# Nanobody variants against a Paenibacillus PilZ domain-containing protein

The nanobody (VHH) covers a surface of its target, a PilZ domain-containing protein from Paenibacillus, where strands and loops lie beside a helix. This surface is largely hydrophobic, with acidic side chains on the strands. All structures and mutation effects described here come from computation, not from experiment.

Target sequence: MLQERQHQITVSIRVMKIGELNIHGKSHSVTPLELLPSGLVFLCPWEIPIHTNVILGYEIDDNVDHILLSGRIESRGLFYGRQLYHTEFYTDGDKKTRIVGMLNRMMFGHNDSNKISLYN

Starting binder sequence: QLQLVESGGGLVQAGGSMRLSCAASGTGNPYYMGWHRQAPGKQRELVALISGDRTYYDDSVKGRFTISRDNTKNTVYLQMNSLKVEDTAVYYCAAALGINIGGAYWGQGTQVTVSS

A model of the two together, with the target as the first chain:
Amino acid sequence: MLQERQHQITVSIRVMKIGELNIHGKSHSVTPLELLPSGLVFLCPWEIPIHTNVILGYEIDDNVDHILLSGRIESRGLFYGRQLYHTEFYTDGDKKTRIVGMLNRMMFGHNDSNKISLYN
Amino acid sequence: QLQLVESGGGLVQAGGSMRLSCAASGTGNPYYMGWHRQAPGKQRELVALISGDRTYYDDSVKGRFTISRDNTKNTVYLQMNSLKVEDTAVYYCAAALGINIGGAYWGQGTQVTVSS
Repeated sequence: MLQERQHQITVSIRVMKIGELNIHGKSHSVTPLELLPSGLVFLCPWEIPIHTNVILGYEIDDNVDHILLSGRIESRGLFYGRQLYHTEFYTDGDKKTRIVGMLNRMMFGHNDSNKISLYN
Repeated sequence: QLQLVESGGGLVQAGGSMRLSCAASGTGNPYYMGWHRQAPGKQRELVALISGDRTYYDDSVKGRFTISRDNTKNTVYLQMNSLKVEDTAVYYCAAALGINIGGAYWGQGTQVTVSS
């Protein structure tokens, strides 16, 4: 089925820490451009402070798994006038495996897409 | 529509090296390309992925395998060094246009057999 062939990945962020200050930031949806177990590239309409030690919290969901993790901003740039962020996750083996699972579901729709590819 | 064609598989002794290639042809520019493998009696698993300039490797192959990509030829490579018997599997090339963009494309698979 068309819905089961792709699992859409949604990402929300929140600021958790700026410098030594713990922040209860609000959650905001962002547009992910690149997701790997090591990190995320996303578009965001506002400037997040990129001083040392900004920690973001991420909610990454594909309607099968819901992953909470954190990470730091590596850099900020511009993409057609919008703020583009490269970030690095603080991950462990479990969360890396779960992110790989999300990527597999997004790419293949379900656990065995070779039935579909035999007739593509 | 993309078609993926793998090449480079075969038989190799443990400790040896092998290079797999996967050429993409057709319409579309895949942002994600990578390699999965399926050993006898096991589920297909992601081995390596390349996305933009970033790479990912399964822990079982990190340090031994290297994924690379030639965007001018739309070809992805998997250099496999220090091969082990447990690397024996059918290796499948996979591609996707991007996060949340369409489905995946798969190659036909190429057998890699590592003998002790």

Numbering is sequential along each chain and follows no antibody scheme. In the starting complex, the binder's CDR1 and CDR2 loops meet the target stretch from Glu34 to Pro37. CDR3 reaches target Ile9, Pro32, Met106 and Met107, while the framework rests against the target helix at Val100, Asn104 and Phe108. Each trial introduces a mutation into the parent, the best binder so far.

Trial 1. The mutation p.Ile99Leu alters a CDR3 residue that lies against target Pro32, Glu34, Leu35 and Met106. For this binder, predicted association with the target is about on par with the parent's, and the parent is retained. Leu99 keeps most of these neighbors, exchanging target Glu34 for Leu33. The patch apparently tolerates a change in aliphatic branching.

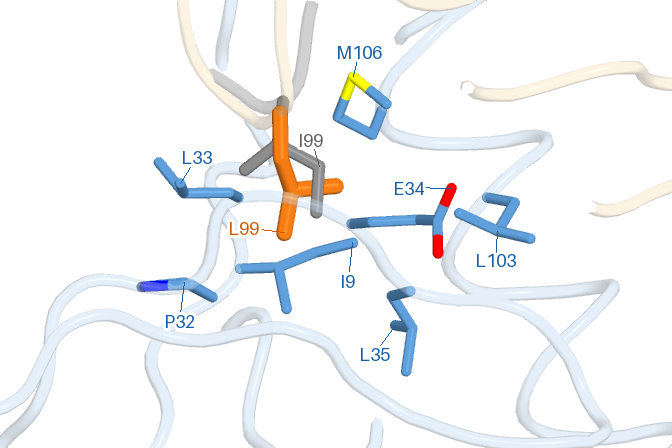
Close-up of p.Ile99Leu, with the old side chain gray, the new one orange, and target residues, including Pro32, Leu35 and Met106, blue. In every panel, a dashed line is a polar contact in that particular model; some don't hold up in repeat predictions, and the text doesn't count them.

Trial 2. The mutation p.Ile99Val shortens the same side chain, beside target Pro32, Glu34, Leu35 and Met106. Grafting it onto the parent leaves the predicted grip essentially unchanged, and it is not carried forward. Val99 loses target Leu35 but picks up Ile9 and Leu33, which may compensate.

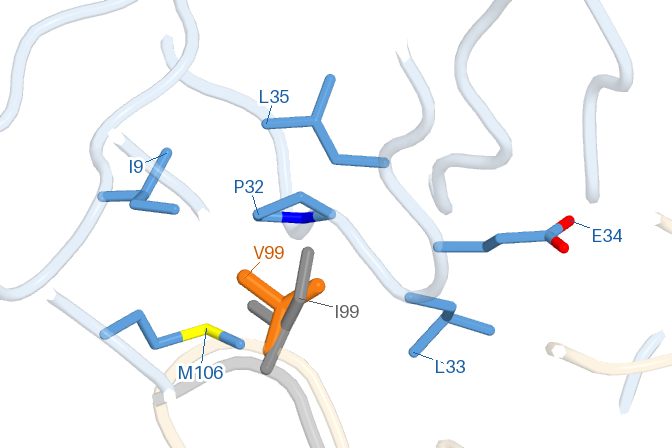
Close-up of p.Ile99Val with target Ile9, Pro32, Leu33 and Met106.

Trial 3. In CDR3, p.Asn100Asp replaces a residue that touches target Gln8 and Ile9 and hydrogen-bonds to the Ile9 backbone. The variant is predicted to bind far less tightly than the parent. It has no reliable placement on the target. Aspartate adds a charge and lacks the amide's hydrogen-bond donor, a likely poor match for exposed backbone among nonpolar side chains.

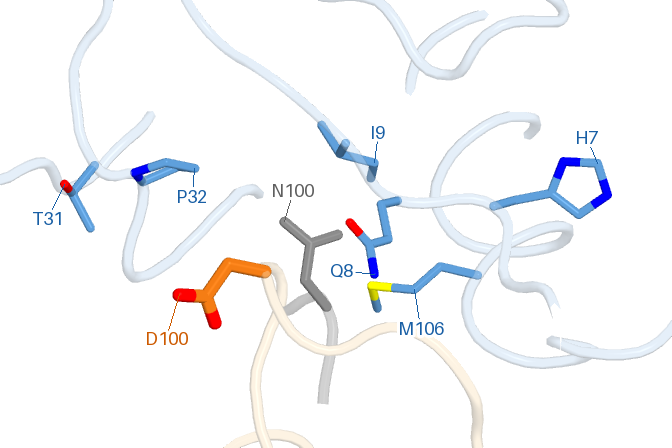
Close-up of p.Asn100Asp with target Gln8, Ile9 and Pro32.

Trial 4. In CDR1, p.Tyr31Val replaces an aromatic residue resting on target Glu34. Predicted association is strongly favored over the parent's, and this variant becomes the parent. Val31 still touches target Glu34, while binder Arg54 stops packing against that glutamate. A compact side chain may fit more easily here, but the contacts do not explain so large a gain.

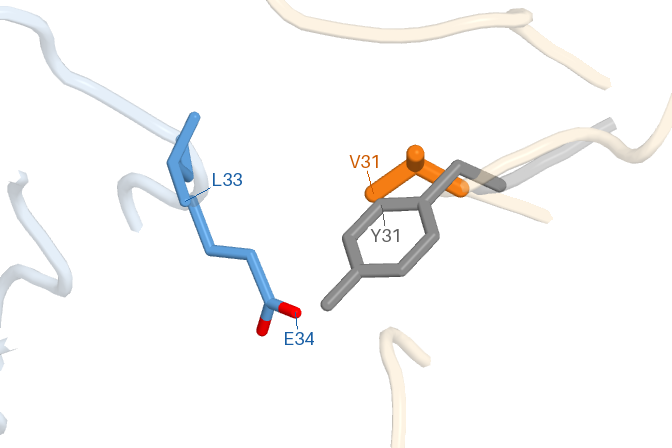
Close-up of p.Tyr31Val with target Leu33 and Glu34.

Trial 5. The mutation p.Ile99Asp changes the CDR3 isoleucine, which now contacts target Pro32 through Leu35 and Met106. Grafting it onto the parent greatly loosens the predicted grip. No dependable binding arrangement emerges. Since leucine and valine are tolerated, the probable cost is burying a carboxylate on a mostly hydrophobic patch near target Glu34.

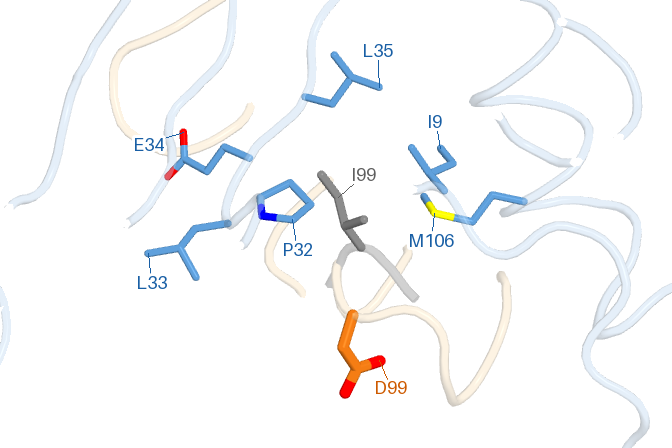
Close-up of p.Ile99Asp with target Pro32, Glu34, Leu35 and Met106.

Trial 6. In CDR2, p.Leu49Lys replaces a leucine that packs against target Leu36. The variant is expected to bind much less tightly than the parent. Its position on the target is uncertain, so new contacts cannot be assigned. Lysine presumably gives up favorable hydration on entering this nonpolar site.

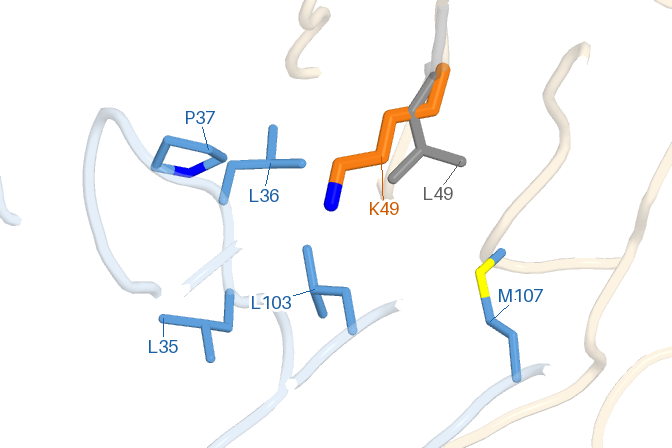
Close-up of p.Leu49Lys, with the variant laid onto the parent's pose beside target Leu36, Leu103 and Met107.

Trial 7. In CDR3, p.Ala104Pro alters a residue that both touches target Met107 and shares a backbone-to-backbone hydrogen bond with it. Computed association is strongly disfavored relative to the parent's. Pro104 still touches the methionine, and binder Ser51 gains packing against target Glu34, but the backbone bond is gone. Proline has no amide hydrogen to donate, which likely accounts for the loss.

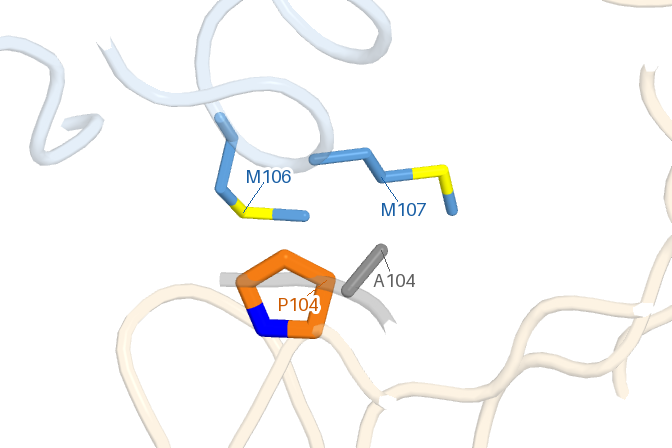
Close-up of p.Ala104Pro with target Met106 and Met107.

Trial 8. The mutation p.Leu49Tyr puts an aromatic ring at the CDR2 position next to target Leu36. It markedly loosens the parent's modelled grip. The binder shifts: Tyr49 meets target Leu103, binder Tyr32 reaches target Met107, and binder Ala104 loses its backbone bond to that methionine. The ring seems too bulky for the original arrangement.

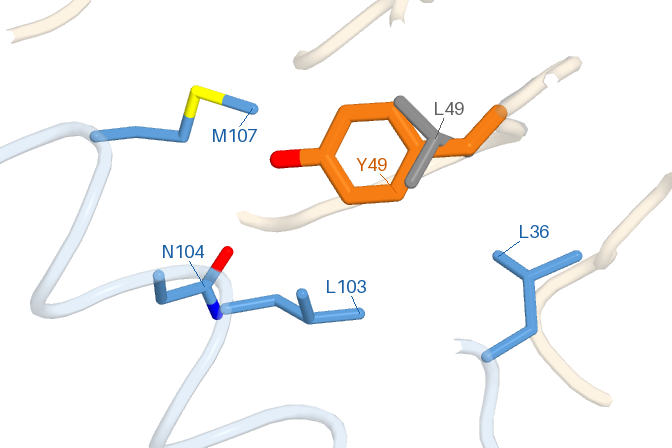
Close-up of p.Leu49Tyr with target Leu36, Leu103 and Met107.

Trial 9. In CDR2, p.Gly52Ile adds a side chain where glycine makes no consistent target contact. The variant is predicted to bind more tightly than the parent and takes its place. Ile52 only grazes target Glu34, and binder Asp53 now lies near that like-charged residue. These contacts do not explain the gain, although replacing glycine may stiffen the loop.

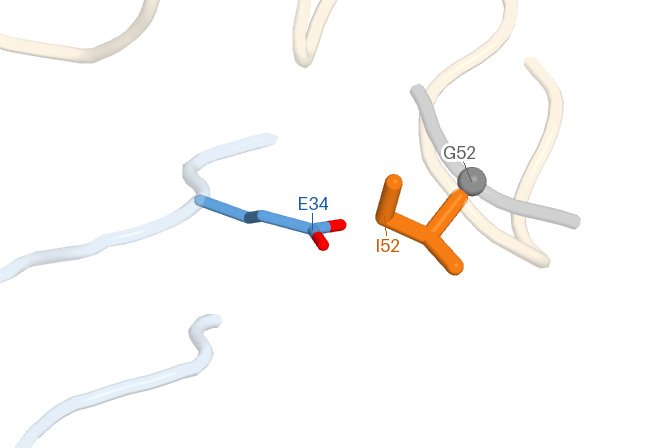
Close-up of p.Gly52Ile with target Glu34.

Trial 10. In CDR2, p.Ser51Arg replaces a serine that touches and hydrogen-bonds to target Glu34. Predicted association is heavily disfavored relative to the parent's. The variant cannot be placed with confidence. Although arginine could in principle pair with the glutamate, the position probably lacks room for it.

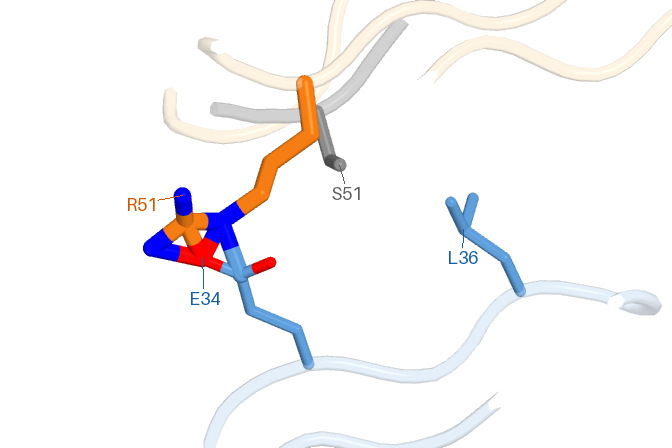
Close-up of p.Ser51Arg with target Glu34 and Leu36.

Trial 11. The mutation p.Asn100Met replaces the CDR3 asparagine that contacts target Gln8 and Ile9 and bonds to the Ile9 backbone. Grafting it onto the parent improves the predicted grip, and the variant becomes the parent. Met100 lies against target Pro32, Leu118 and Tyr119, and the backbones of binder Ile99 and Met100 hydrogen-bond to that tyrosine, which binder Val31 also touches. Binder Ile101 gains a backbone bond with target Asp112, and binder Asp53 no longer sits close to target Glu34. The flexible, nonpolar methionine appears to help CDR3 engage the target's C-terminal segment.

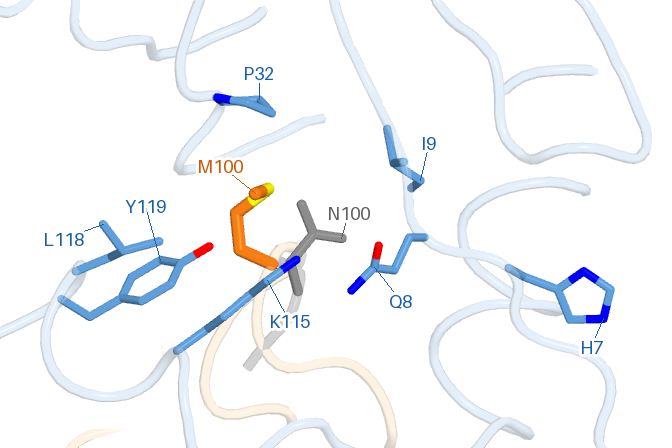
Close-up of p.Asn100Met with target Ile9, Pro32, Leu118 and Tyr119.

Trial 12. In CDR2, p.Tyr56Pro replaces a tyrosine lying against target Pro37 and Val100. The variant is computed to bind far less tightly than the parent. It docks differently, with Pro56 merely brushing target Asn120. The loss of a ring that spans two parts of the target is a likely cause, and proline may also distort the binder's backbone.

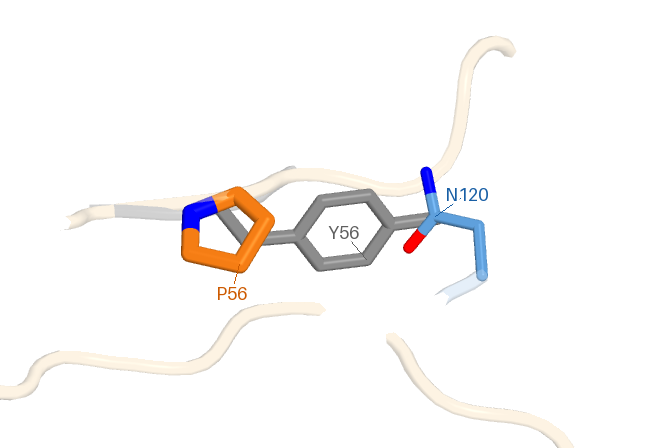
Close-up of p.Tyr56Pro, with the parent laid onto the new pose beside target Asn120.

Trial 13. In CDR3, p.Gly98Asp changes a glycine in marginal contact with target Met106 and Tyr119. Predicted association is disfavored relative to the parent's. Asp98 finds no stable partner. Binder Val31 loses target Glu34 and Tyr119, and target Met106 trades its contact with binder Ile99 for one with binder Tyr32. The added side chain may unsettle the neighboring packing while contributing none itself.

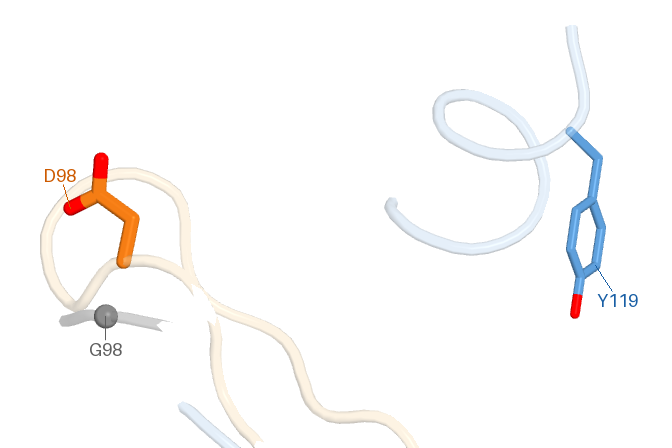
Close-up of p.Gly98Asp with target Tyr119.

Trial 14. In CDR3, p.Gly103Arg replaces a glycine whose backbone hydrogen-bonds to that of target Met106. It substantially loosens the parent's predicted grip. Arg103 lacks this bond and only skims target His110 and Asp112, while binder Val31 and Ile99 lose their links to target Tyr119. New contacts, including a salt bridge from binder Asp59 to target Lys96, apparently fail to compensate. Glycine probably allows the two backbones to approach closely.

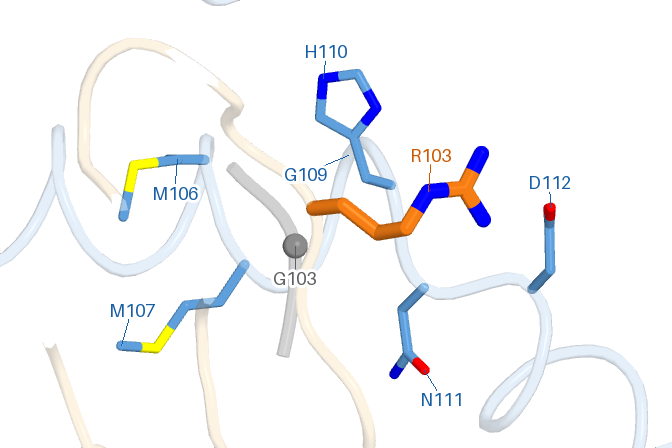
Close-up of p.Gly103Arg with target Met106, His110 and Asp112.

Trial 15. The mutation p.Met100Trp enlarges the CDR3 residue that sits among target Pro32, Leu118 and Tyr119. The variant is predicted to bind much less tightly than the parent. Trp100 contacts target Leu33 instead, binder Val31 loses target Tyr119, and binder Tyr32 and Leu49 lose target Leu36. Hydrophobicity alone seems insufficient, as the rigid indole probably cannot fit where methionine does.

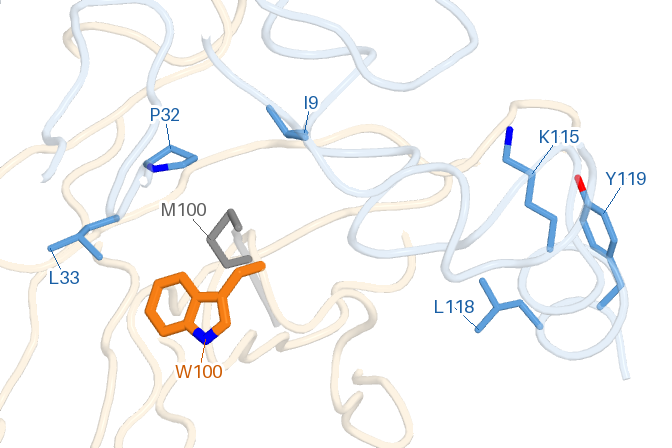
Close-up of p.Met100Trp with target Pro32, Leu33, Leu118 and Tyr119.

Trial 16. The mutation p.Ser51Asp replaces the CDR2 serine that hydrogen-bonds to target Glu34. Modelled association is strongly disfavored relative to the parent's. Asp51 touches that glutamate without the bond, and binder Asp53 also lies close. Binder Val31 and Tyr32 lose packing, though the backbone of binder Ile101 gains a bond to target Arg5. Repulsion among the clustered carboxylates is the likely cause of the decline.

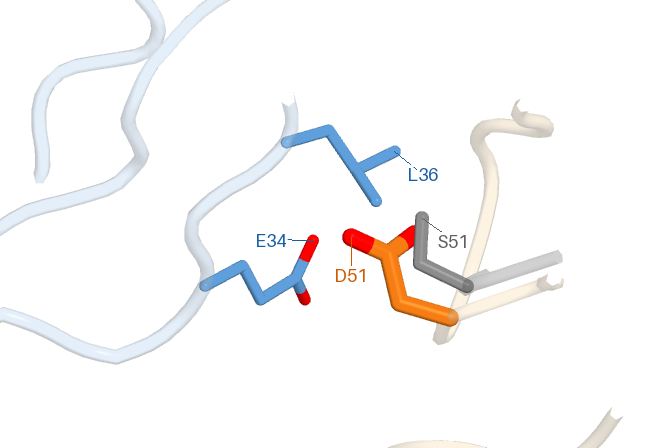
Close-up of p.Ser51Asp with target Glu34 and Leu36.

Trial 17. In CDR3, p.Ile101Gln alters a residue that rests on target Lys115, Ile116 and Tyr119 and shares a backbone bond with target Asp112. Grafting it onto the parent loosens the predicted grip. Gln101 holds no lasting contact, binder Ile99 loses its bond to target Tyr119, and binder Met100 loses target Leu118. The nonpolar isoleucine likely helps hold the target's C-terminal segment against the loop.

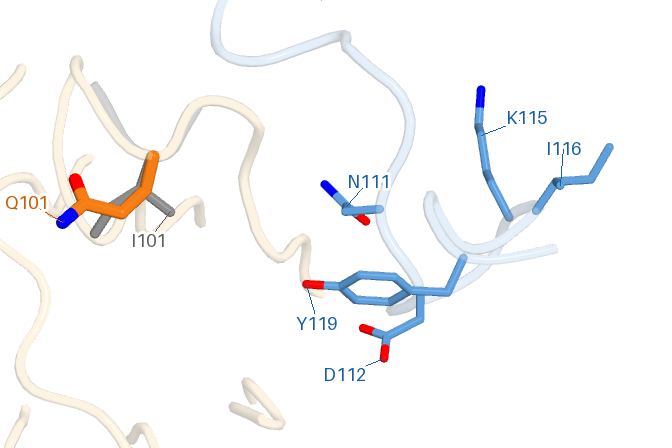
Close-up of p.Ile101Gln with target Asp112, Lys115, Ile116 and Tyr119.

Trial 18. The mutation p.Ser51Tyr exchanges the CDR2 serine bonded to target Glu34 for another hydroxyl-bearing residue. The variant is expected to bind far less tightly than the parent. No well-defined complex emerges. Together with the arginine result, this suggests a size limit that hydrogen-bonding ability cannot offset.

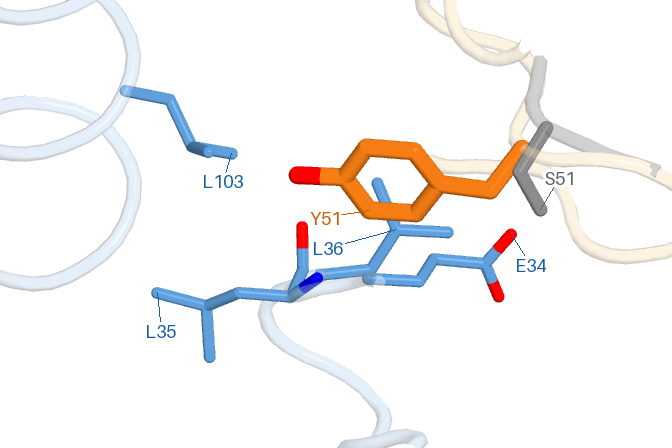
Close-up of p.Ser51Tyr, with the variant laid onto the parent's pose beside target Glu34, Leu35 and Leu36.

Trial 19. The mutation p.Leu49Lys, now in a parent carrying Ile52 and Met100, again replaces the CDR2 leucine touching target Leu36. Predicted association is strongly disfavored relative to the parent's. The binder adopts another orientation, in which Lys49 touches target Leu118 and hydrogen-bonds to target Asn120. As in trial 6, the original nonpolar site appears unsuited to a charge.

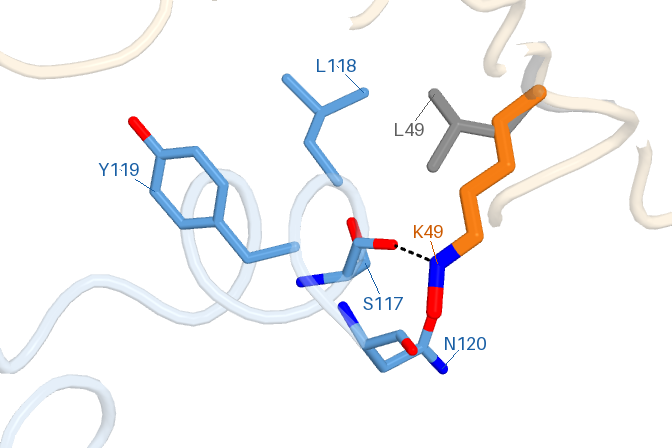
Close-up of p.Leu49Lys, with the parent laid onto the new pose beside target Leu118 and Asn120.

The highest-ranked design is the variant from trial 11, which carries p.Tyr31Val + p.Gly52Ile + p.Asn100Met. It is predicted to bind far better than the starting design, and its interface is modelled with confidence.

Final binder sequence: QLQLVESGGGLVQAGGSMRLSCAASGTGNPVYMGWHRQAPGKQRELVALISIDRTYYDDSVKGRFTISRDNTKNTVYLQMNSLKVEDTAVYYCAAALGIMIGGAYWGQGTQVTVSS

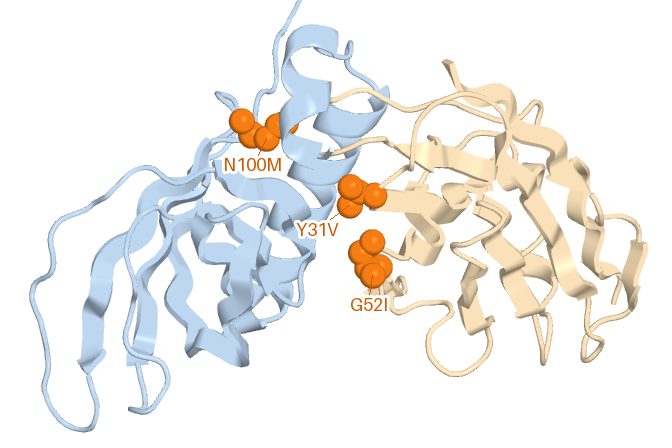
The whole final complex, with the target pale blue, the binder pale orange, and side chains that differ from the start as orange spheres.

Against this target, the predictions favor a CDR3 with medium-sized nonpolar side chains. Binder position 99 accepts isoleucine, leucine or valine against target Pro32 and Met106, while binder Met100 and Ile101 suit the target segment from Lys115 to Tyr119. Binder Gly103 and Ala104 supply backbone bonds to target Met106 and Met107, and glycine is preferred to aspartate at binder position 98.

Around target Glu34 to Pro37, the favored binder has a compact valine at 31, leucine at 49, a small hydrogen-bonding serine at 51, isoleucine at 52 and an aromatic tyrosine at 56. Further modelled contacts, untested by mutation, link binder Tyr32 to the target Leu35 backbone, binder Arg54 to target Glu74, and binder His36, Leu46 and Trp106 to the target helix spanning Val100 to Phe108.

In the binder, the predictions disfavor aspartate at 51 and 98 to 100, lysine at 49, glutamine at 101, proline at 56 and 104, and oversized side chains at 49, 51, 100 and 103.